Side-chain changes in a minibinder against a Brassiceae reverse transcriptase zinc-binding domain-containing protein

Target, the reverse transcriptase zinc-binding domain-containing protein: MWVANYDRLPTRARLAGWGMLISPTCVFYSRSDETRDHLMFVCEFSQEVWKEVLLRCQSPSTLLTTWSELLSWIRSSPCKKLTLLRKLASQTIVFHLWKQRNNLMHNQISVSPGSVFYAIDKDLRNIISAKRSSKHFQSLMLIWLR

Starting binder: DDDDDDYDDILKALLERFIKYMQAYVKKYSRKGSSSSSSDSSVVKILNLWASNVILVFLFAYLARL

Modelled complex:
Amino acid sequence: MWVANYDRLPTRARLAGWGMLISPTCVFYSRSDETRDHLMFVCEFSQEVWKEVLLRCQSPSTLLTTWSELLSWIRSSPCKKLTLLRKLASQTIVFHLWKQRNNLMHNQISVSPGSVFYAIDKDLRNIISAKRSSKHFQSLMLIWLR
Amino acid sequence: DDDDDDYDDILKALLERFIKYMQAYVKKYSRKGSSSSSSDSSVVKILNLWASNVILVFLFAYLARL
Repeated sequence: MWVANYDRLPTRARLAGWGMLISPTCVFYSRSDETRDHLMFVCEFSQEVWKEVLLRCQSPSTLLTTWSELLSWIRSSPCKKLTLLRKLASQTIVFHLWKQRNNLMHNQISVSPGSVFYAIDKDLRNIISAKRSSKHFQSLMLIWLR
Repeated sequence: DDDDDDYDDILKALLERFIKYMQAYVKKYSRKGSSSSSSDSSVVKILNLWASNVILVFLFAYLARL
């Protein structure tokens, strides 16, 4: 199945390689081809969002440039509590970056990296609050909010 | 222990919410092409929307396996 392999994500660069009449450049700042890793990690827009998320996850000096590095970062966490936070944050930021790429690409709506982070923060606070009866989720709010 | 169960429940809820968002997004832009004034870009948008749904479902399922 074409979509069973994560290396085959239909970024703009991948679509251009399939002969689609579409520019392969990333829609955020239009500086490089829109590959999966560029869109999620390498693009300056995405790096600005990741910087804030990584600070909240107690990893301010971490640099993530590939999907493999993201998975290693989650697996290398020092405790179950931080593993859970890294998983939740990773899912949330990937969703919001992809949502922002779709909005910019299809609606030509541009928002700042700070606005994207605000949406991520709101999502994570809602997720953690909804599970506050769990012992691990109670302490996650303390870490996320400082 | 029950930590994995709590995480699985949240991942399932996030995946369901994401799927609903992407289904609504695809539906919105599939109907938007009915005006025909932007038919070339509409084909690209529809293909990209459909592919975006499949990709993000795959990515979230992959993250859940960690």

All structures and binding effects here are model predictions, and experiments might show otherwise.

1. Y7D, I10A and R17E change the binder's first helix and F60R its second. The starting design, serving as parent, has no reliable placement on the target and so no assignable contacts. The variant is predicted to impair binding. It also lacks a defined pose, leaving the cause unclear.

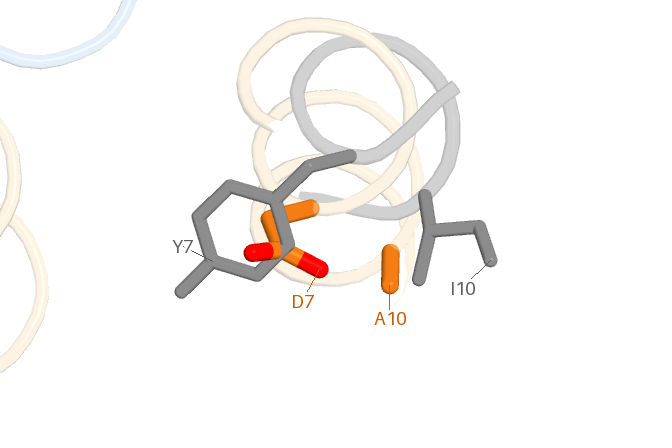
Y7D and I10A, with the old binder overlaid on the new pose, old side chains gray and new ones orange; target residues, blue in close-ups, are too distant to appear. Each close-up shows one of several predicted models, with close polar atoms joined by dashes; a bond that most other predictions lack is treated as absent in the text.

2. D9W and L47F add an aromatic ring to each helix, at positions without known partners. Predicted binding is essentially unchanged, and the binder still finds no settled position.

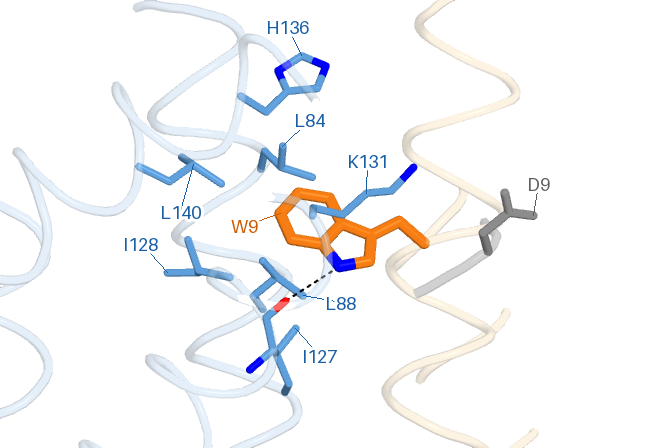
D9W with target L84, L88, I127 and K131.

3. I55V trims a second-helix residue that has no assigned contact. The modelled interaction stays about the same, and the placement remains uncertain.

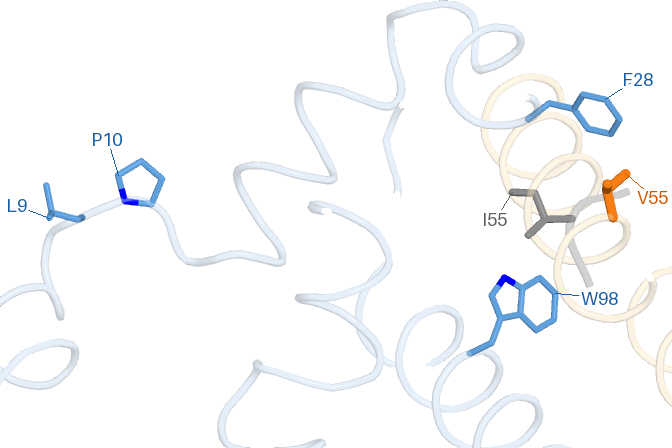
I55V with target L9, P10, F28 and W98.

4. L11H and Y21W alter the first helix of the unplaced parent. Predicted binding holds level. H11 hydrogen-bonds to target Q91 and W21 lies against target F95, K99 and N102, but these contacts bring no evident advantage.

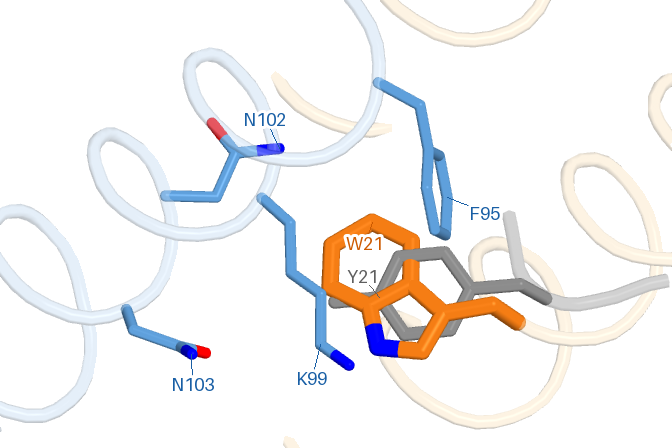
Y21W with target F95, K99, N102 and N103.

5. L47R and V54K put positive charges in place of two second-helix hydrophobic residues with no established contacts. No real change in binding is predicted, and no dependable pose emerges.

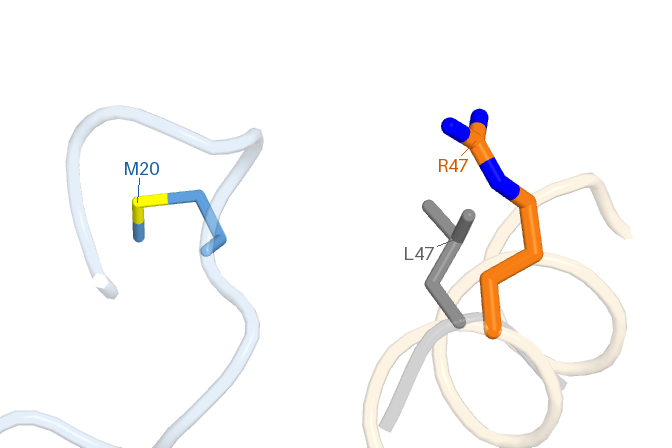
L47R with target M20.

6. Y29Q, N48Q, L56V and F58W span both helices, again at positions without defined partners. The modelled interaction is much as before. Q29 hydrogen-bonds to target N107 and V56 meets target W98, while Q48 and W58 make no lasting contact.

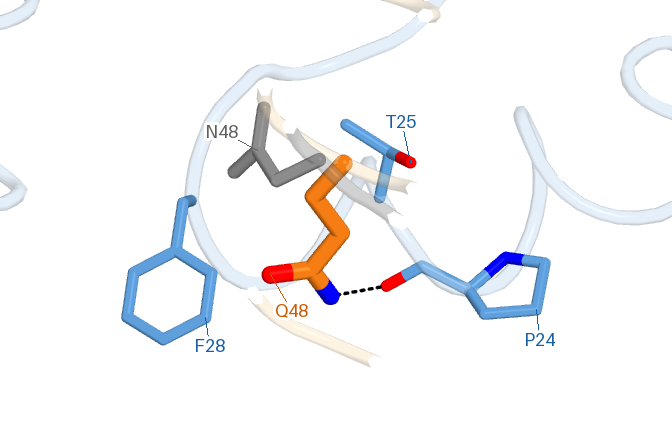
N48Q with target P24, T25 and F28, the old binder overlaid on the new pose.

7. N48I and N53S replace two second-helix asparagines, neither with an assigned contact. The modelled interaction gets much stronger, and this variant becomes the parent. The binder now has a defined pose, with I48 against target L15 and M105, and S53 against target W98. Isoleucine may supply a nonpolar surface and the small serine may let the helix approach the indole ring, but their contributions cannot be separated.

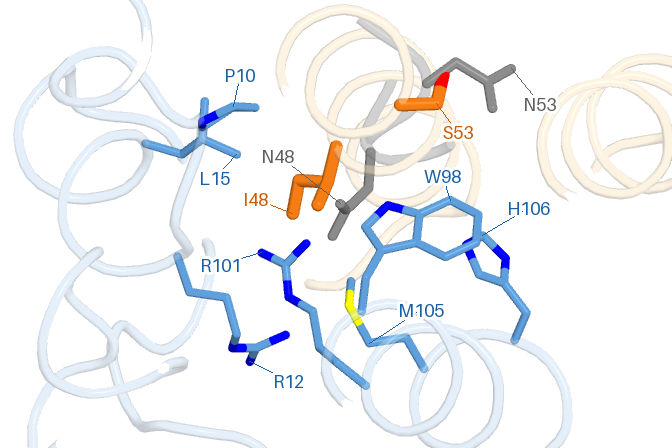
N48I and N53S with target L15, W98, M105 and H106.

8. S41P introduces proline at a second-helix position with no persistent target contact. The predicted effect on binding is negligible. P41 also stays clear of the target, and a lost contact between binder L63 and target W67 has no apparent cost.

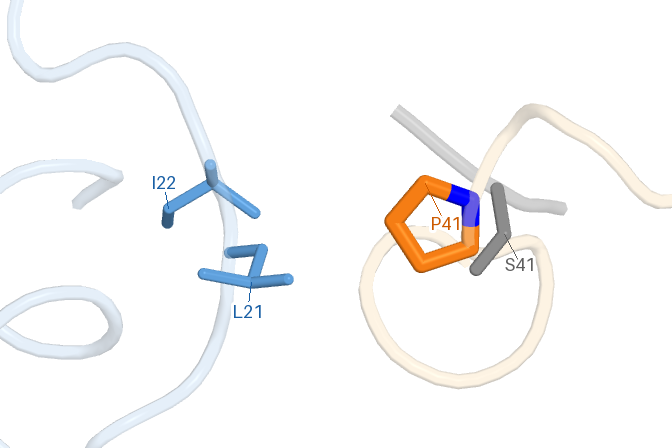
S41P with target L21 and I22.

9. F18Q removes a first-helix ring that rests on target Q91, T92 and F95. The change is predicted to improve binding and is carried forward. Q18 keeps the F95 contact and hydrogen-bonds to Q91, which binder L14 now also touches. An amide probably suits this partly polar patch better than a phenyl ring. The gain comes despite the loss of binder R17's salt bridge to target D123 and binder K45's and I48's contacts with target M105.

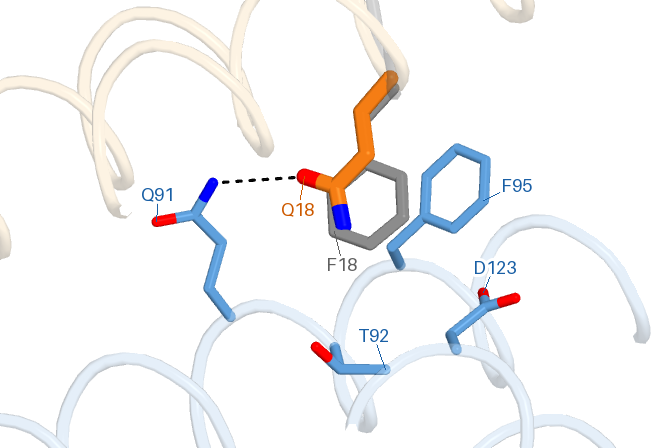
F18Q with target Q91, T92, F95 and D123.

10. L14K and Y29F both fall in the first helix, where L14 contacts target L88, Q91 and I127, and Y29 contacts target H106. The modelled interaction gets much weaker, and the pose is no longer reliable. A charge placed between target L88 and I127 is a plausible cause, although the missing tyrosine hydroxyl may contribute.

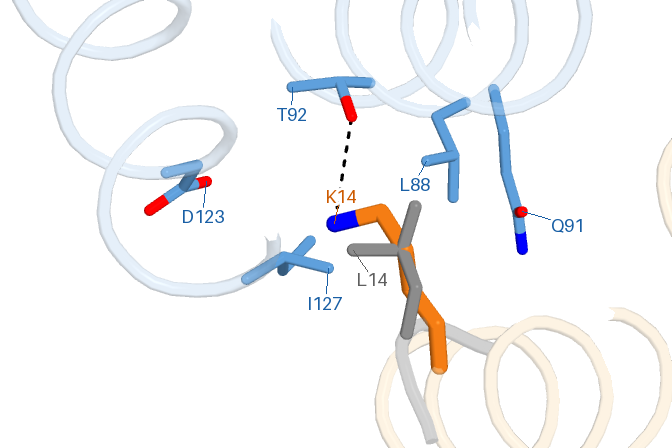
L14K with target L88, Q91 and I127.

11. L63I moves the branch point of a second-helix side chain touching target I74. Predicted binding is little altered. I63 retains I74 and reaches target K87 and Q91, while binder L14 and Q18 lose their links to Q91. These shifts may offset one another.

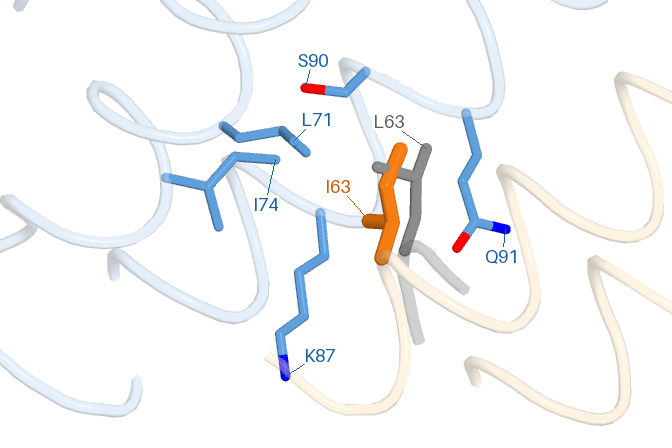
L63I with target I74, K87 and Q91.

12. L14A shortens the leucine on target L88, Q91 and I127, and L66Q makes polar the terminal leucine lying against target L71, I74 and R75. The pair is predicted to impair binding severely. A14 reaches only I127. Q66 hydrogen-bonds to R75 and engages target K87 but leaves L71 and I74, and binder Q18, S52 and A64 lose hydrogen bonds. The new polar contacts apparently cannot replace hydrophobic packing at two sites, though either change could dominate.

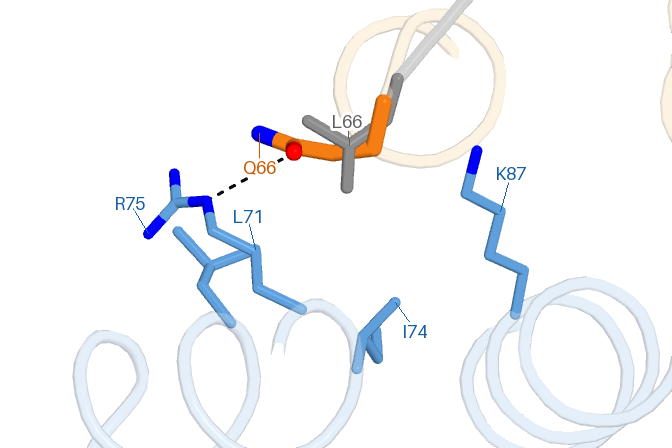
L66Q with target L71, I74, R75 and K87.

13. Y7D, I10V, V44A and I55M are made together. Y7 touches target K80, K81 and L84, I10 touches target L84 and I127, and V44 and I55 have no regular partners. The modelled interaction gets stronger, making this the parent. D7 keeps L84 and hydrogen-bonds to target H136, as binder D3 formerly did. V10 sits among target L84, L88, K131 and F137, while A44 and M55 stay off the interface. Salt bridges form from binder D9 to target K131 and binder R17 to target D123. Smaller side chains may seat the acidic helix end better against this basic region. No change is isolated, and Y7D also appeared in the weaker variant 1, with different companions and an unplaced parent.

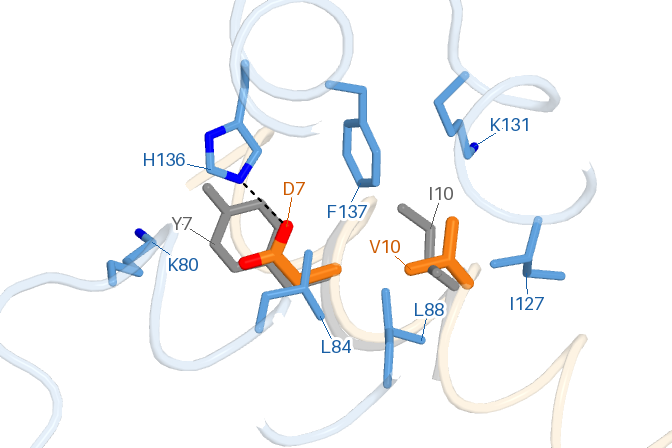
I10V and Y7D with target L84, L88, K131, H136 and F137.

14. Y25F and L59M alter one residue in each helix. Y25 contacts target W98 and N102 and hydrogen-bonds to N103 and the backbone of N102 and N103; L59 touches target W67. Binding is predicted to stay about level. F25 loses the hydrogen bonds but lies against W98, N102, N103 and H106, M59 adds target R36, and binder L63 gains target W67 and Q91. The extra packing may compensate for the hydroxyl.

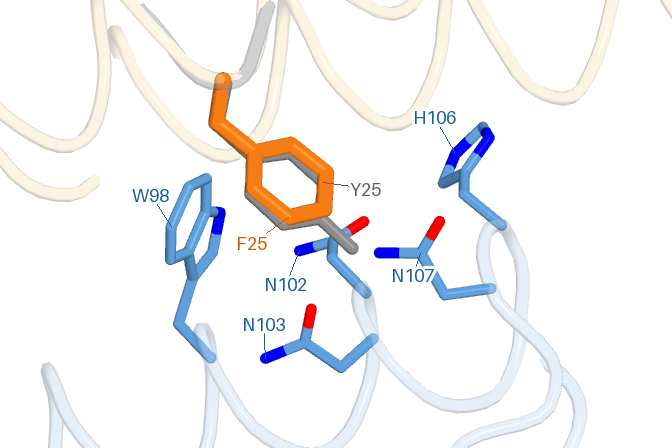
Y25F with target W98, N102, N103 and H106, the old binder overlaid on the new pose.

15. D1K reverses the charge of the binder's free N-terminal residue, and S53D changes the serine against target W98. The modelled interaction becomes far weaker. The pose shifts, neither new residue holds a target contact, and both the binder S52 hydrogen bond to W98 and the binder R17 salt bridge disappear. A carboxylate is costly to bury against an indole, so S53D is the likelier, though unproven, cause.

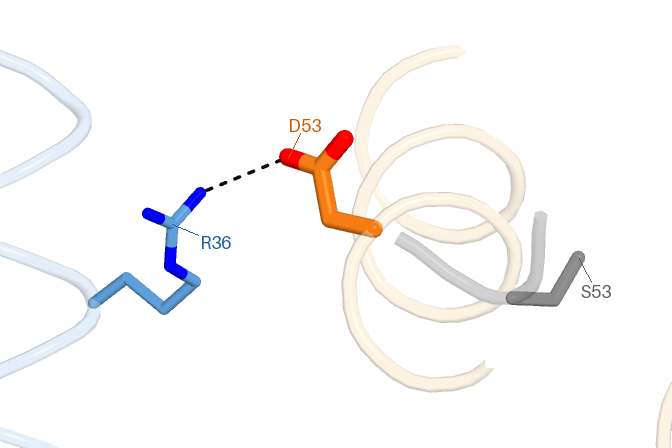
S53D with target R36, the old binder overlaid on the new pose.

16. L15F, M22F, Y29N and L66M are combined. Binder L15 grazes target Q91, M22 contacts target F95 and W98, Y29 contacts target H106 and hydrogen-bonds to N107, and L66 covers target L71, I74 and R75. The set is predicted to impair binding. In a shifted pose, F15 still only grazes Q91, F22 loses W98, N29 loses N107, and M66 trades L71 for K87. Binder D9's salt bridge and S52's hydrogen bond also go. Several small misfits may add up.

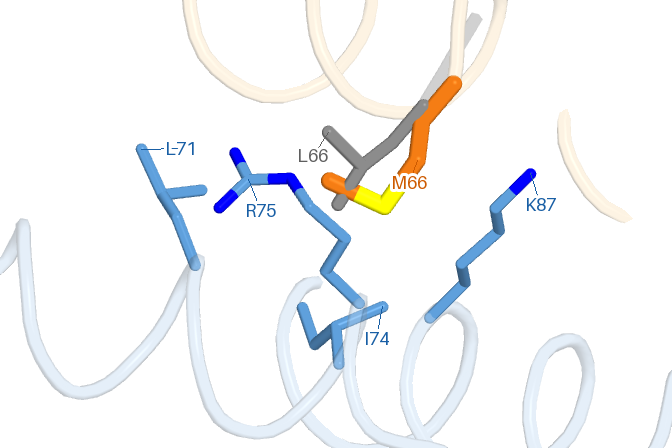
L66M with target L71, I74, R75 and K87, the old binder overlaid on the new pose.

17. Q18N shortens the amide that hydrogen-bonds to target Q91 and touches F95, while Y21K replaces a ring lying across target F95, W98 and K99. Together they are predicted to impair binding greatly. N18 preserves both contacts, whereas K21 keeps only F95. This points to Y21K, which removes aromatic packing and puts a positive charge near target K99, although it is not tested alone.

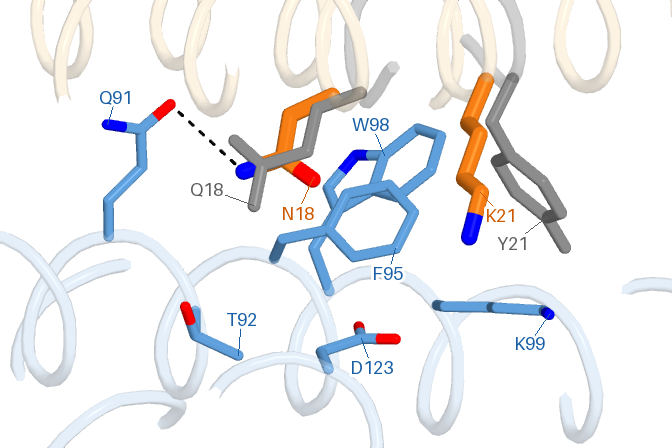
Y21K and Q18N with target Q91, F95, W98 and K99.

18. F60L replaces the second-helix ring that contacts target Q91, V94 and F95. The modelled interaction gets weaker. L60 retains only Q91, binder L14 loses target I127, and binder R17 loses its salt bridge. Leucine is probably too small to cover V94 and F95.

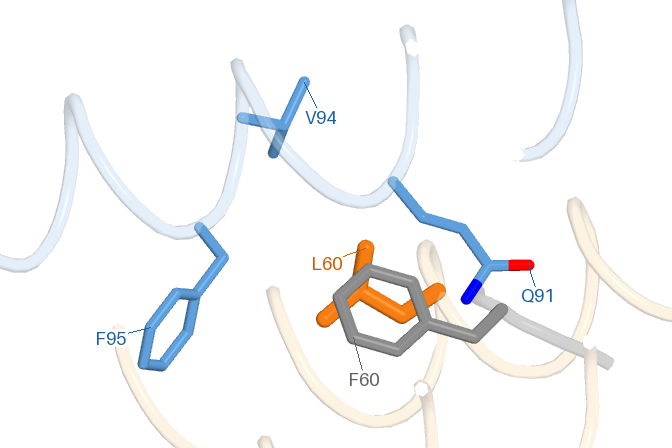
F60L with target Q91, V94 and F95.

The best design overall is variant 13, which carries Y7D, I10V, F18Q, V44A, N48I, N53S and I55M. It has a confidently modelled interface and is predicted to bind far better than the starting design.

Final binder: DDDDDDDDDVLKALLERQIKYMQAYVKKYSRKGSSSSSSDSSVAKILILWASSVMLVFLFAYLARL

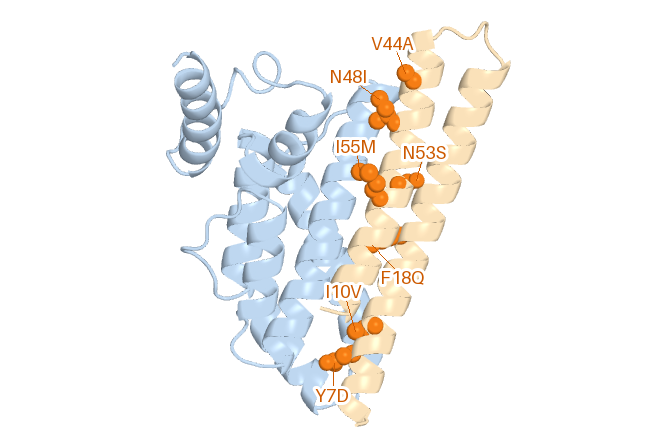
The final complex, with the target pale blue, the binder pale orange and side chains that differ from the start as orange spheres.

The predictions favor two helices covering the target's aromatic patch at F95 and W98. On the binder, this means rings at 21, 25 and 60, hydrophobic M22, L49 and L56, and small, uncharged S52 and S53 beside W98. Glutamine is preferred to phenylalanine at binder position 18, next to target Q91. Isoleucine at 48 arrives with S53 in the large gain, but keeps no steady contact in the final model.

On either side, the models favor aliphatic residues: binder V10, L11 and L14 over target L84, L88 and I127, and binder L66 on target L71 and I74. At the edges, binder D4, D6 and D9 pair with target K80 or K131, binder R17 pairs with target D123, and binder Y29 reaches target H106 and N107.

The predictions disfavor shrinking F60. With less certainty, because these changes come in combinations, they also disfavor charges at binder positions 14, 21 and 53, alanine at 14 and glutamine at 66. Added hydrogen bonds do not appear to make up for lost hydrophobic packing.